# An antibody Fv against a DUF1795 domain-containing protein

A glutamate lying on a strand, close to a patch of small and aliphatic side chains, distinguished the site studied here. It belonged to a DUF1795 domain-containing protein from unclassified Betaproteobacteria, and the binder was an antibody Fv. All structures and outcomes described below were predicted by computation, and none was measured in an experiment.

Target sequence, possibly a single domain of the protein: MSNAERSFFADMPGVPKHSAQKAKTGSGDDYTRDTYLVEAGEEAFVVQTAVFPASVDTSNPRGNLQAGLDNAVKNMDGKAWKSVNWTTVQGLLAADVVGARNGHAIRSFSLMDGRRIVALTYAGPPGSANSSNATRFVKSLRIAR

Starting Fv: VH: DVQLQESGPSLVKPSQTLSLTCSVTGDSGDFGSLSWIRKFPGNRLEYMGYVLFDGTTYYNPSLKSRISITRDTSKNQYYLDLNSVTTEDTATYYCANTSRGYWGQGTLVTVSA VL: DIVLTQSPATLSVTPGNSVSLSCRASQSVGNNLHWYQQKSHESPRLLIKAASTLQSGIPSRFSGSGSGTDFTLSINSVETEDFGMYFCQQNLHLPETFGGGTKLEIK

Computed backbone of the complex, before any changes:
């Protein structure tokens, strides 16, 4: 399974529900966020992607990714990540984080490719953040060349 | 088992905001999506939108300018706000996870002067 | 939006007989078509997921078939507890949509 987006590929365990919704930057500018969702059993698999408008400074990908993590952590138990690991994918900076939501495992893998952010988020039963399903999903991200 | 229960006022005046709460109990309430669906008199069902475990929302375009779905992580509660209601918004409102087939009991909301 | 058209609108049956309920989608939903039962004053009860997967706790007299645009819910040897509303739901395309329902009633 792959996303039909021209700039990246991610493997999902089913045909995703897709939506495109408007979002706003910190300065109030509009952009579109695309969400792809598969729910299977006690697990959920989400791909979120957007291209930031010129008003957003994307010259500091670590700062851009950190801002996304700071926003997402508001929904986590303790409002904190259990772990944050910075890595690279095809030379691009990526963040691999683990958290919990009402005790359920959350693992998210995000990167910046120019003005595009791509985030893969797995949710599953307690203790599943490093399961084969979670790992296979988050490691499936590829940037198209 | 997951249990969903809607609560809120049963009567709302036109032009006001309809506000409902979905309380989720049980093992698995937050690892997927929470949706709001309404059933009109005459049994037509309308999907209103969802919020995901990470706060991401989807709203049915027919309601996009009037609807807000939010959550409170500390209380395991989800909220529906529907602005500027008219009598055509009279319906039974459900919260649900439609992918897993869990629905609340529904709450009838009447919009009347 | 995907329109789900259910037929018949009402189906009268004598307990012990078998029935089939139809749901047709305006465009393909693959196997992402689900069947619910809803009795008066109750929440919807999921019977069949993904066109044909019988849910836990649902009697084996219920079955589902179809794919793409044409779907059928079958009830073999209807029992008195089966009377009520039945509707189909698709959740592949947003917004999710529902059929208008089939009322199953005693003949």
């Amino acid at each position: 399974m792959s996303n039909a987006e021209r700039s990246f590929f991610a493997d999902m365990p089913g045909v995703p529900k897709h939506s495109a919704q408007k979002a706003k930057t910190g300065s109030g500018d509009d952009y579109t966020r695309d969400t792809y969702l598969v729910e299977a059993g006690e697990e959920a698999f989400v791909v979120q992607t957007a291209v930031f408008p010129a008003s957003v400074d994307t010259s500091n990908p670590r700062g851009n990714l950190q801002a996304g993590l700071d926003n997402a952590v508001k929904n986590m138990d303790g409002k904190a990540w259990k772990s944050v690991n910075w890595t690279t994918v095809q030379g691009l900076l990526a963040a691999d984080v683990v958290g919990a939501r009402n005790g359920h495992a959350i693992r998210s893998f995000s990167l910046m490719d120019g003005r595009r952010i791509v985030a893969l988020t797995y949710a599953g039963p307690p203790g599943s953040a490093n399961s084969s399903n979670a790992t296979r999903f988050v490691k499936s991200l590829r940037i198209a060349r | 088992d997951v249990q969903l229960q809607e609560s809120g006022p049963s009567l709302v005046k036109p032009s006001q905001t309809l506000s409902l709460t979905c309380s989720v109990t049980g093992d698995s309430g937050d690892f997927g999506s929470l949706s709001w669906i309404r059933k009109f008199p005459g049994n037509r069902l309308e999907y209103m939108g969802y919020v995901l475990f990470d706060g991401t929302t989807y709203y049915n375009p027919s309601l996009k300018s009037r609807i807000s779905i939010t959550r409170d992580t500390s209380k395991n509660q989800y909220y529906l706000d529907l602005n500027s209601v008219t009598t055509e918004d009279t319906a039974t409102y459900y919260c649900a996870n439609t992918s897993r087939g869990y629905w609340g009991q529904g709450t009838l909301v009447t919009v009347s002067a | 939006d995907i329109v789900l058209t259910q037929s018949p609108a009402t189906l009268s049956v004598t307990p012990g007989n078998s029935v089939s309920l139809s749901c047709r989608a305006s465009q393909s939903v693959g196997n992402n078509l689900h069947w619910y039962q809803q009795k008066s004053h109750e929440s919807p009860r999921l019977l069949i997921k993904a066109a044909s997967t019988l849910q836990s706790g649902i009697p084996s007299r219920f079955s589902g078939s179809g794919s793409g645009t044409d779907f059928t819910l079958s009830i073999n040897s209807v029992e008195t507890e089966d009377f009520g509303m039945y509707f189909c739901q698709q959740n592949l395309h947003l917004p999710e949509t529902f059929g208008g329902g089939t009322k199953l009633e005693i003949k």

Binder residues carry the prefix H: (heavy chain) or L: (light chain), and target residues carry none. Numbering runs sequentially along each chain and follows no antibody scheme. Each mutant was built on the incumbent, the best design up to that point, and compared with it.

## The heavy-chain loops around Glu39

The first mutant combined H:D27S with H:R100H, and its predicted affinity was lower than that of the starting design. H:Asp27 in CDR-H1 had only grazed His104, whereas H:Arg100 in CDR-H3 had hydrogen-bonded to the backbone of Gly41 and Glu43. A shorter, largely neutral histidine might not reach those groups, but the mutant could not be placed reliably on the target, and neither substitution was tested alone.

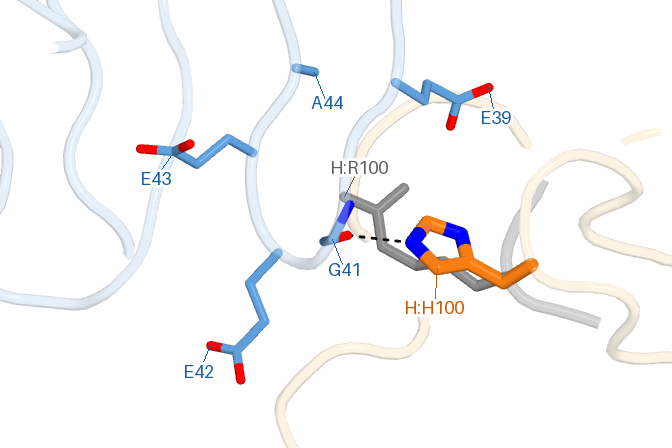
H:R100H beside Glu39 and the stretch from Gly41 to Ala44, with the old side chain in gray, the new one in orange and target residues in blue. Here and below, any dashes link polar atoms that lie close in one sampled model; the discussion ignores those that don't recur across predictions.

Pairing H:S33W with H:F53L was predicted to impair binding severely. H:Ser33 in CDR-H1 had hydrogen-bonded to Glu39, and H:Phe53 in CDR-H2 had rested on a hydrophobic patch formed by Val46, Ile106, Thr121 and Ala123. No dependable complex emerged. Tryptophan may have been too bulky beside Glu39, leucine may have covered too little of the patch, or both.

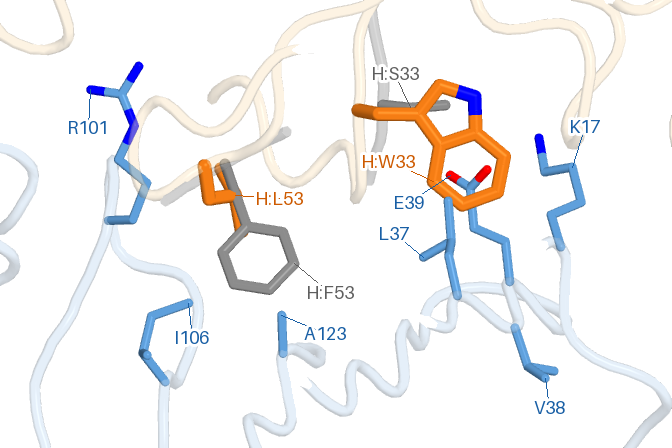
H:S33W and H:F53L, laid onto the earlier design's pose, near Leu37, Glu39, Ile106 and Ala123.

H:S33V on its own was computed to be favorable. Valine gave up the hydrogen bonding of serine and instead packed against Leu37 and Glu39. Elsewhere, H:Phe31 gained contact with Ala123, and the framework residue H:Thr73 lost a backbone hydrogen bond to Arg101. Glutamate has a nonpolar stem beneath its charge, and a compact hydrophobic side chain plausibly suited that stem and the neighboring leucine. This mutant became the incumbent.

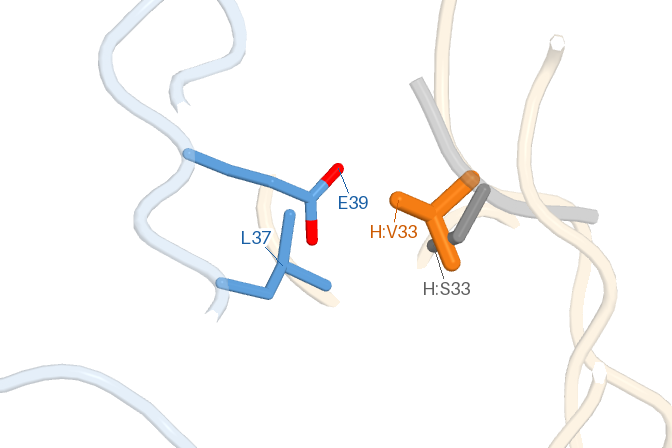
H:S33V against Leu37 and Glu39.

## CDR-H2 and the patch around Val46

With H:D54S, predicted affinity was much lower, and the binding mode became uncertain. H:Asp54 had made only marginal contact with Gln48 and Asn75 in the incumbent, so its contacts did not explain the size of the loss. Aspartate often stabilizes tight turns, and it may have helped to shape the loop carrying H:Phe53.

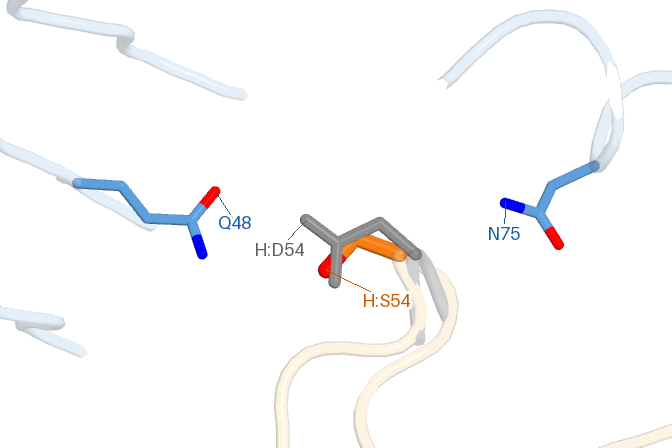
H:D54S, laid onto the earlier design's pose, near Gln48 and Asn75.

The combination of H:D30G and H:F53Y was computed to be unfavorable. H:Asp30 had packed against and hydrogen-bonded to Asn102, whereas glycine made a backbone hydrogen bond to His104. Tyrosine hydrogen-bonded to Thr121 and packed on it, but lost the contacts of phenylalanine with Ala44, Val46, Ile106 and Ala123. H:Phe31 also left Glu42, His104 and Ala123. New backbone hydrogen bonds from H:Gly29 to His104 and from H:Thr57 to Gln21 apparently did not offset the lost packing, though either substitution could have been responsible.

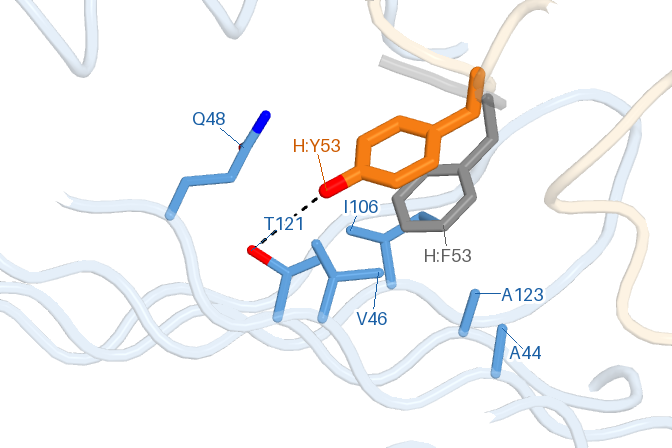
H:F53Y among Ala44, Val46, Gln48, Ile106, Thr121 and Ala123.

H:F53M together with L:L94I was predicted to impair binding greatly. The first substitution replaced the rigid ring on the hydrophobic patch with a flexible chain. The second moved the branch point of a CDR-L3 side chain that had packed against Lys17. Both retained nonpolar character, which suggested that shape mattered too, but without a trustworthy structure their effects could not be separated.

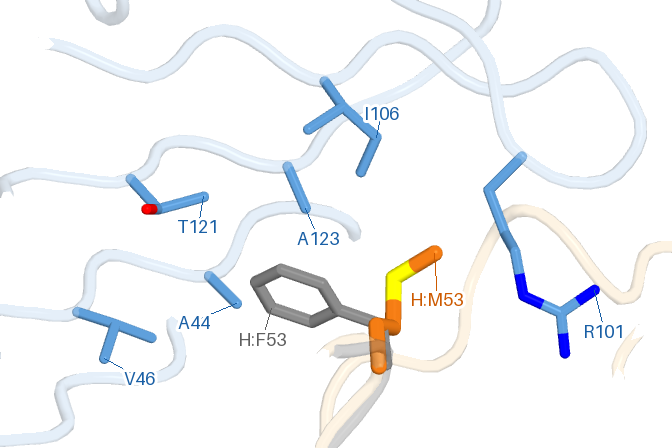
H:F53M, laid onto the earlier design's pose, near Ala44, Val46, Arg101, Ile106, Thr121 and Ala123.

## The surface around Ala44 and Ala123

For the mutant carrying H:S28N and H:G32L, predicted affinity was much higher. H:Ser28 had brushed Glu42 and His104, and asparagine made no lasting contact. Position 32 of CDR-H1, previously without a stable contact, now packed against Glu43, Ala44, His104 and Ala123, while H:Phe31 withdrew from Glu42, His104 and Ala123. In addition, H:Asn97 gained a hydrogen bond to Glu39, and H:Thr73 packed on Asn102. The small alanines probably left room that leucine could fill, making it the likelier source of the gain. Both substitutions passed into the new incumbent.

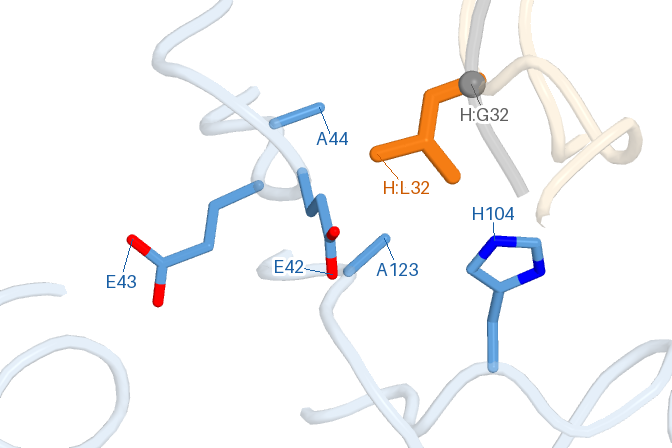
H:G32L beside Glu42, Glu43, Ala44, His104 and Ala123.

The single substitution H:F53H was computed to be strongly unfavorable. Phenylalanine had covered Ala44, Val46, Ile106, Thr121 and Ala123, with a backbone hydrogen bond to Arg101, whereas histidine merely skimmed Val46 and Thr121. H:Thr73 also lost Asn102. Aromaticity alone was therefore insufficient. Taken with the leucine, tyrosine and methionine mutants, this suggested that the patch preferred a broad, flat and wholly nonpolar side chain.

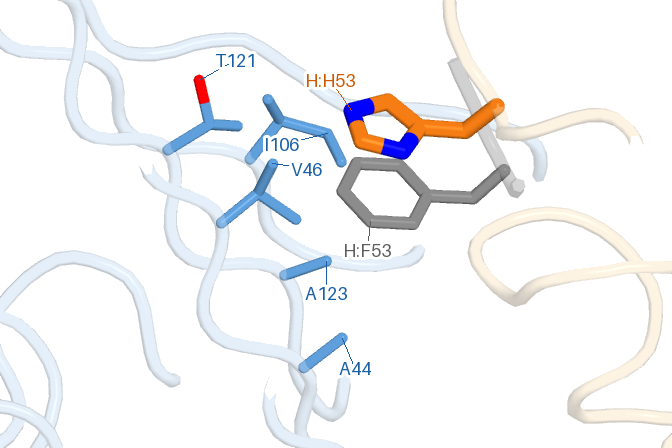
H:F53H facing Ala44, Val46, Ile106, Thr121 and Ala123.

## The light-chain edge and the neighboring heavy-chain loops

L:G30R left predicted affinity essentially unchanged. Where glycine in CDR-L1 had made no persistent contact, arginine packed against Val15, presumably through its aliphatic stem. Hydrogen bonds appeared from H:Asp30 to His104 and from the H:Tyr59 backbone to Gln21. However, H:Phe53 lost Ala44, H:Thr73 lost Asn102 and H:Asn97 lost Glu39. Gains and losses may have cancelled, and the substitution was not retained.

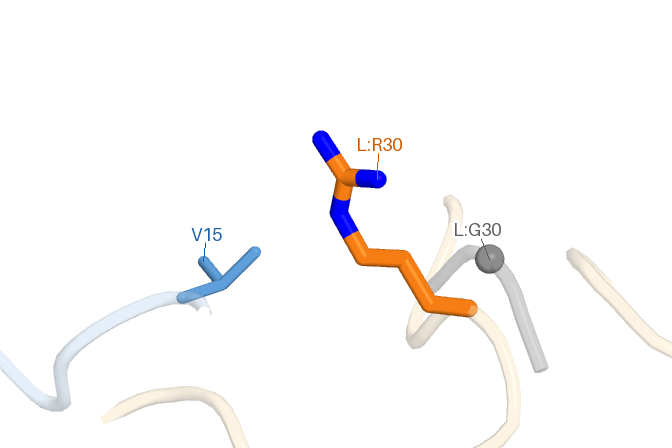
L:G30R beside Val15.

Introducing H:L32I with H:Y59D was predicted to impair binding. Isoleucine kept Ala44 and Ala123 but no longer packed against Glu43 or His104, perhaps because it branches closer to the backbone than leucine does. In CDR-H2, aspartate lost the faint contact of H:Tyr59 with Gln21. H:Phe53 also came away from Ala44 and Val46, and H:Thr73 from Asn102. Thinner packing was a plausible cause, although it could not be assigned to one substitution.

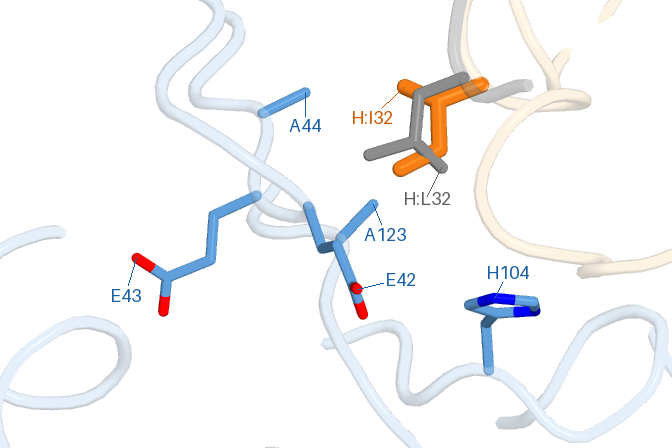
H:L32I near Glu42, Glu43, Ala44, His104 and Ala123.

H:N28S combined with L:E96L was computed to be neutral, and the incumbent stayed. Neither asparagine nor serine at heavy-chain position 28 held a steady contact, consistent with leucine having supplied the earlier gain. In CDR-L3, the salt bridge from L:Glu96 to Lys17 gave way to leucine packing against the same lysine. The contacts of H:Phe53 with Ala44, H:Thr73 with Asn102 and H:Asn97 with Glu39 also lapsed. Lysine seemed to accept a partner for either its charge or its hydrocarbon chain.

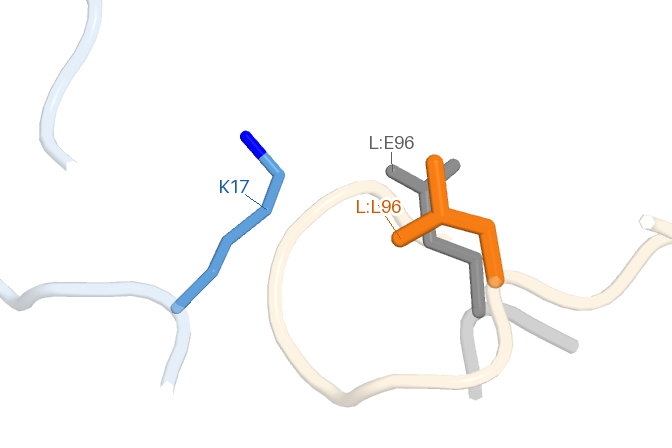
L:E96L beside Lys17.

Predicted affinity was far lower for H:L52R with L:E96W, which yielded no credible placement on the target. H:Leu52 in CDR-H2 had packed against Leu37 and Val46, a surface offering no partner for an arginine's charge. Tryptophan removed the salt bridge to Lys17 and added considerable bulk. Since the preceding mutant had tolerated losing that bridge, misplaced charge or crowding seemed the more likely explanation.

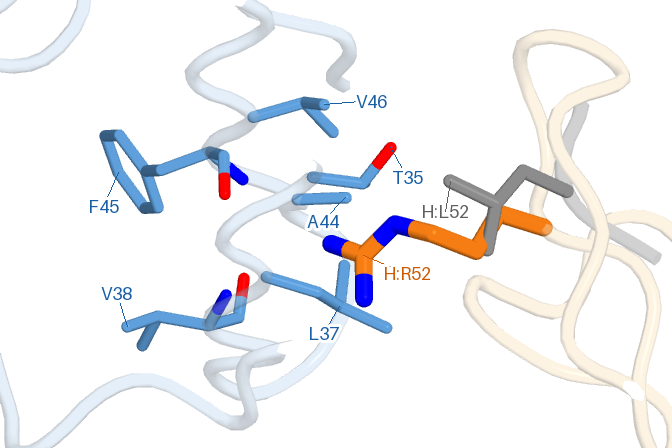
H:L52R, laid onto the earlier design's pose, near Thr35, Leu37, Val38, Ala44, Phe45 and Val46.

## CDR-H1, His104 and the strand bearing Leu37

H:L32M, made alone, was computed to be unfavorable. Methionine preserved packing on Ala44, His104 and Ala123 but lost Glu43. Predicted affinity fell despite added hydrogen bonds from H:Asp30 to His104 and from the H:Thr57 backbone to Gln21. As isoleucine had also missed Glu43, the branched tip of leucine appeared to match this surface more completely than either alternative.

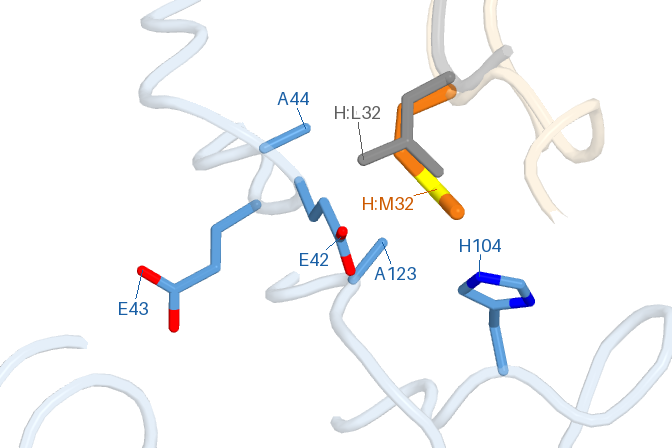
H:L32M near Glu42, Glu43, Ala44, His104 and Ala123.

Combining H:D30S with H:L34Y was predicted to improve binding. H:Asp30 had packed against His104 and made a backbone hydrogen bond to it, and serine hydrogen-bonded to the same histidine. Position 34 had no stable target contact as either leucine or tyrosine, and H:Ser99 lost its hydrogen bond to Glu39. These contacts did not readily explain the gain. Removing a negative charge near an acidic stretch of the target may have helped, or tyrosine may have supported the loop from within. Both substitutions were carried forward.

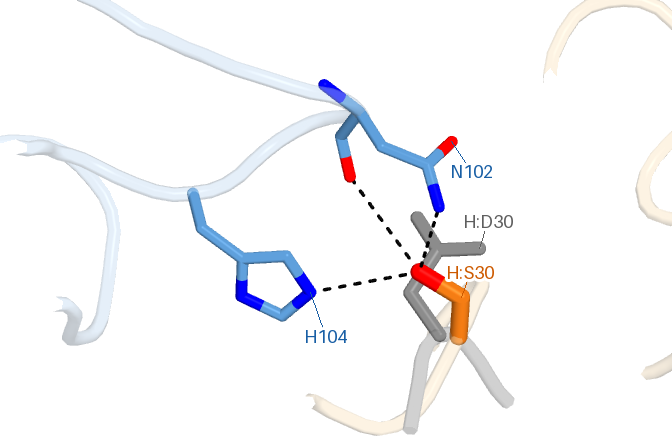
H:D30S beside Asn102 and His104.

H:V33I with H:Y50R was computed to be highly unfavorable. Isoleucine packed on both Leu37 and Glu39, where valine in this incumbent had touched Glu39 alone. In CDR-H2, however, H:Tyr50 had packed against Leu37, and arginine only glanced off Ser19. H:Leu32 lost His104, H:Leu52 lost Val46, and the hydrogen bond to Glu39 passed from H:Asn97 to H:Ser99. A charge beside Leu37, extra bulk at position 33, or both may have unsettled the surrounding packing.

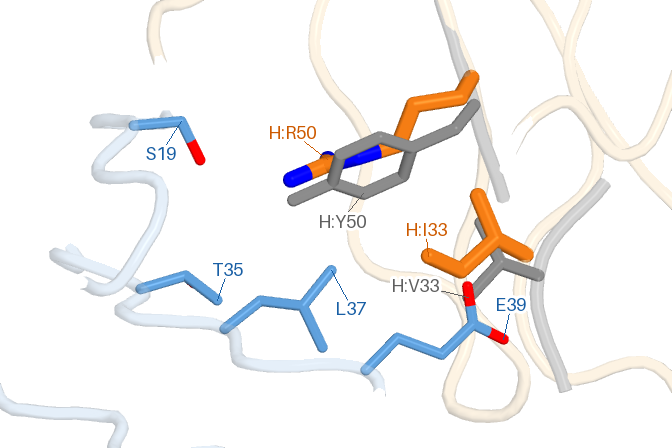
H:V33I and H:Y50R near Ser19, Thr35, Leu37 and Glu39.

## The interface as a whole

The best design carried H:S28N, H:D30S, H:G32L, H:S33V and H:L34Y, with the light chain unchanged. Its interface was modelled with confidence, and its predicted affinity was much higher than that of the starting Fv.

Final Fv: VH: DVQLQESGPSLVKPSQTLSLTCSVTGDNGSFLVYSWIRKFPGNRLEYMGYVLFDGTTYYNPSLKSRISITRDTSKNQYYLDLNSVTTEDTATYYCANTSRGYWGQGTLVTVSA VL: DIVLTQSPATLSVTPGNSVSLSCRASQSVGNNLHWYQQKSHESPRLLIKAASTLQSGIPSRFSGSGSGTDFTLSINSVETEDFGMYFCQQNLHLPETFGGGTKLEIK

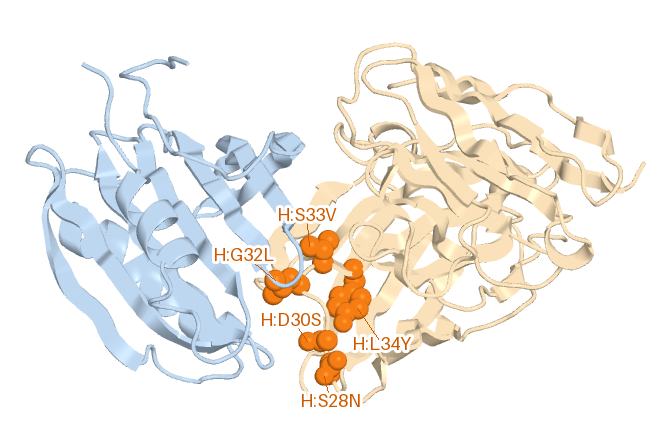
The final complex, with the target in pale blue, the binder in pale orange and side chains that differ from the start as orange spheres.

The predictions favored close nonpolar packing across the target's strands. H:Phe53 covered the patch around Val46 and Ile106, H:Leu32 spanned Glu43, Ala44, His104 and Ala123, and H:Tyr50 and H:Leu52 rested on Leu37. Glu39 was best served by the compact H:Val33, with H:Asn97 supplying a hydrogen bond. Small polar side chains suited the rim, where H:Ser30 met His104, H:Thr56 met Gln48 and H:Thr73 met Asp77. On the light chain, L:Leu92 lay against Val15 and L:Leu94 against Lys17, while position 96 appeared to accept glutamate or leucine.

The clearest changes to avoid, according to the predictions, were histidine at heavy-chain position 53, serine at 54 and methionine at 32. Paired substitutions argued more tentatively against other replacements of H:Phe53, arginine at 50 or 52, side chains larger than valine at 33, and the loss of H:Arg100. Overall, the modelled target favored well-fitted hydrophobic side chains at the center, and extra hydrogen bonds at the edge did not appear to compensate for losing them.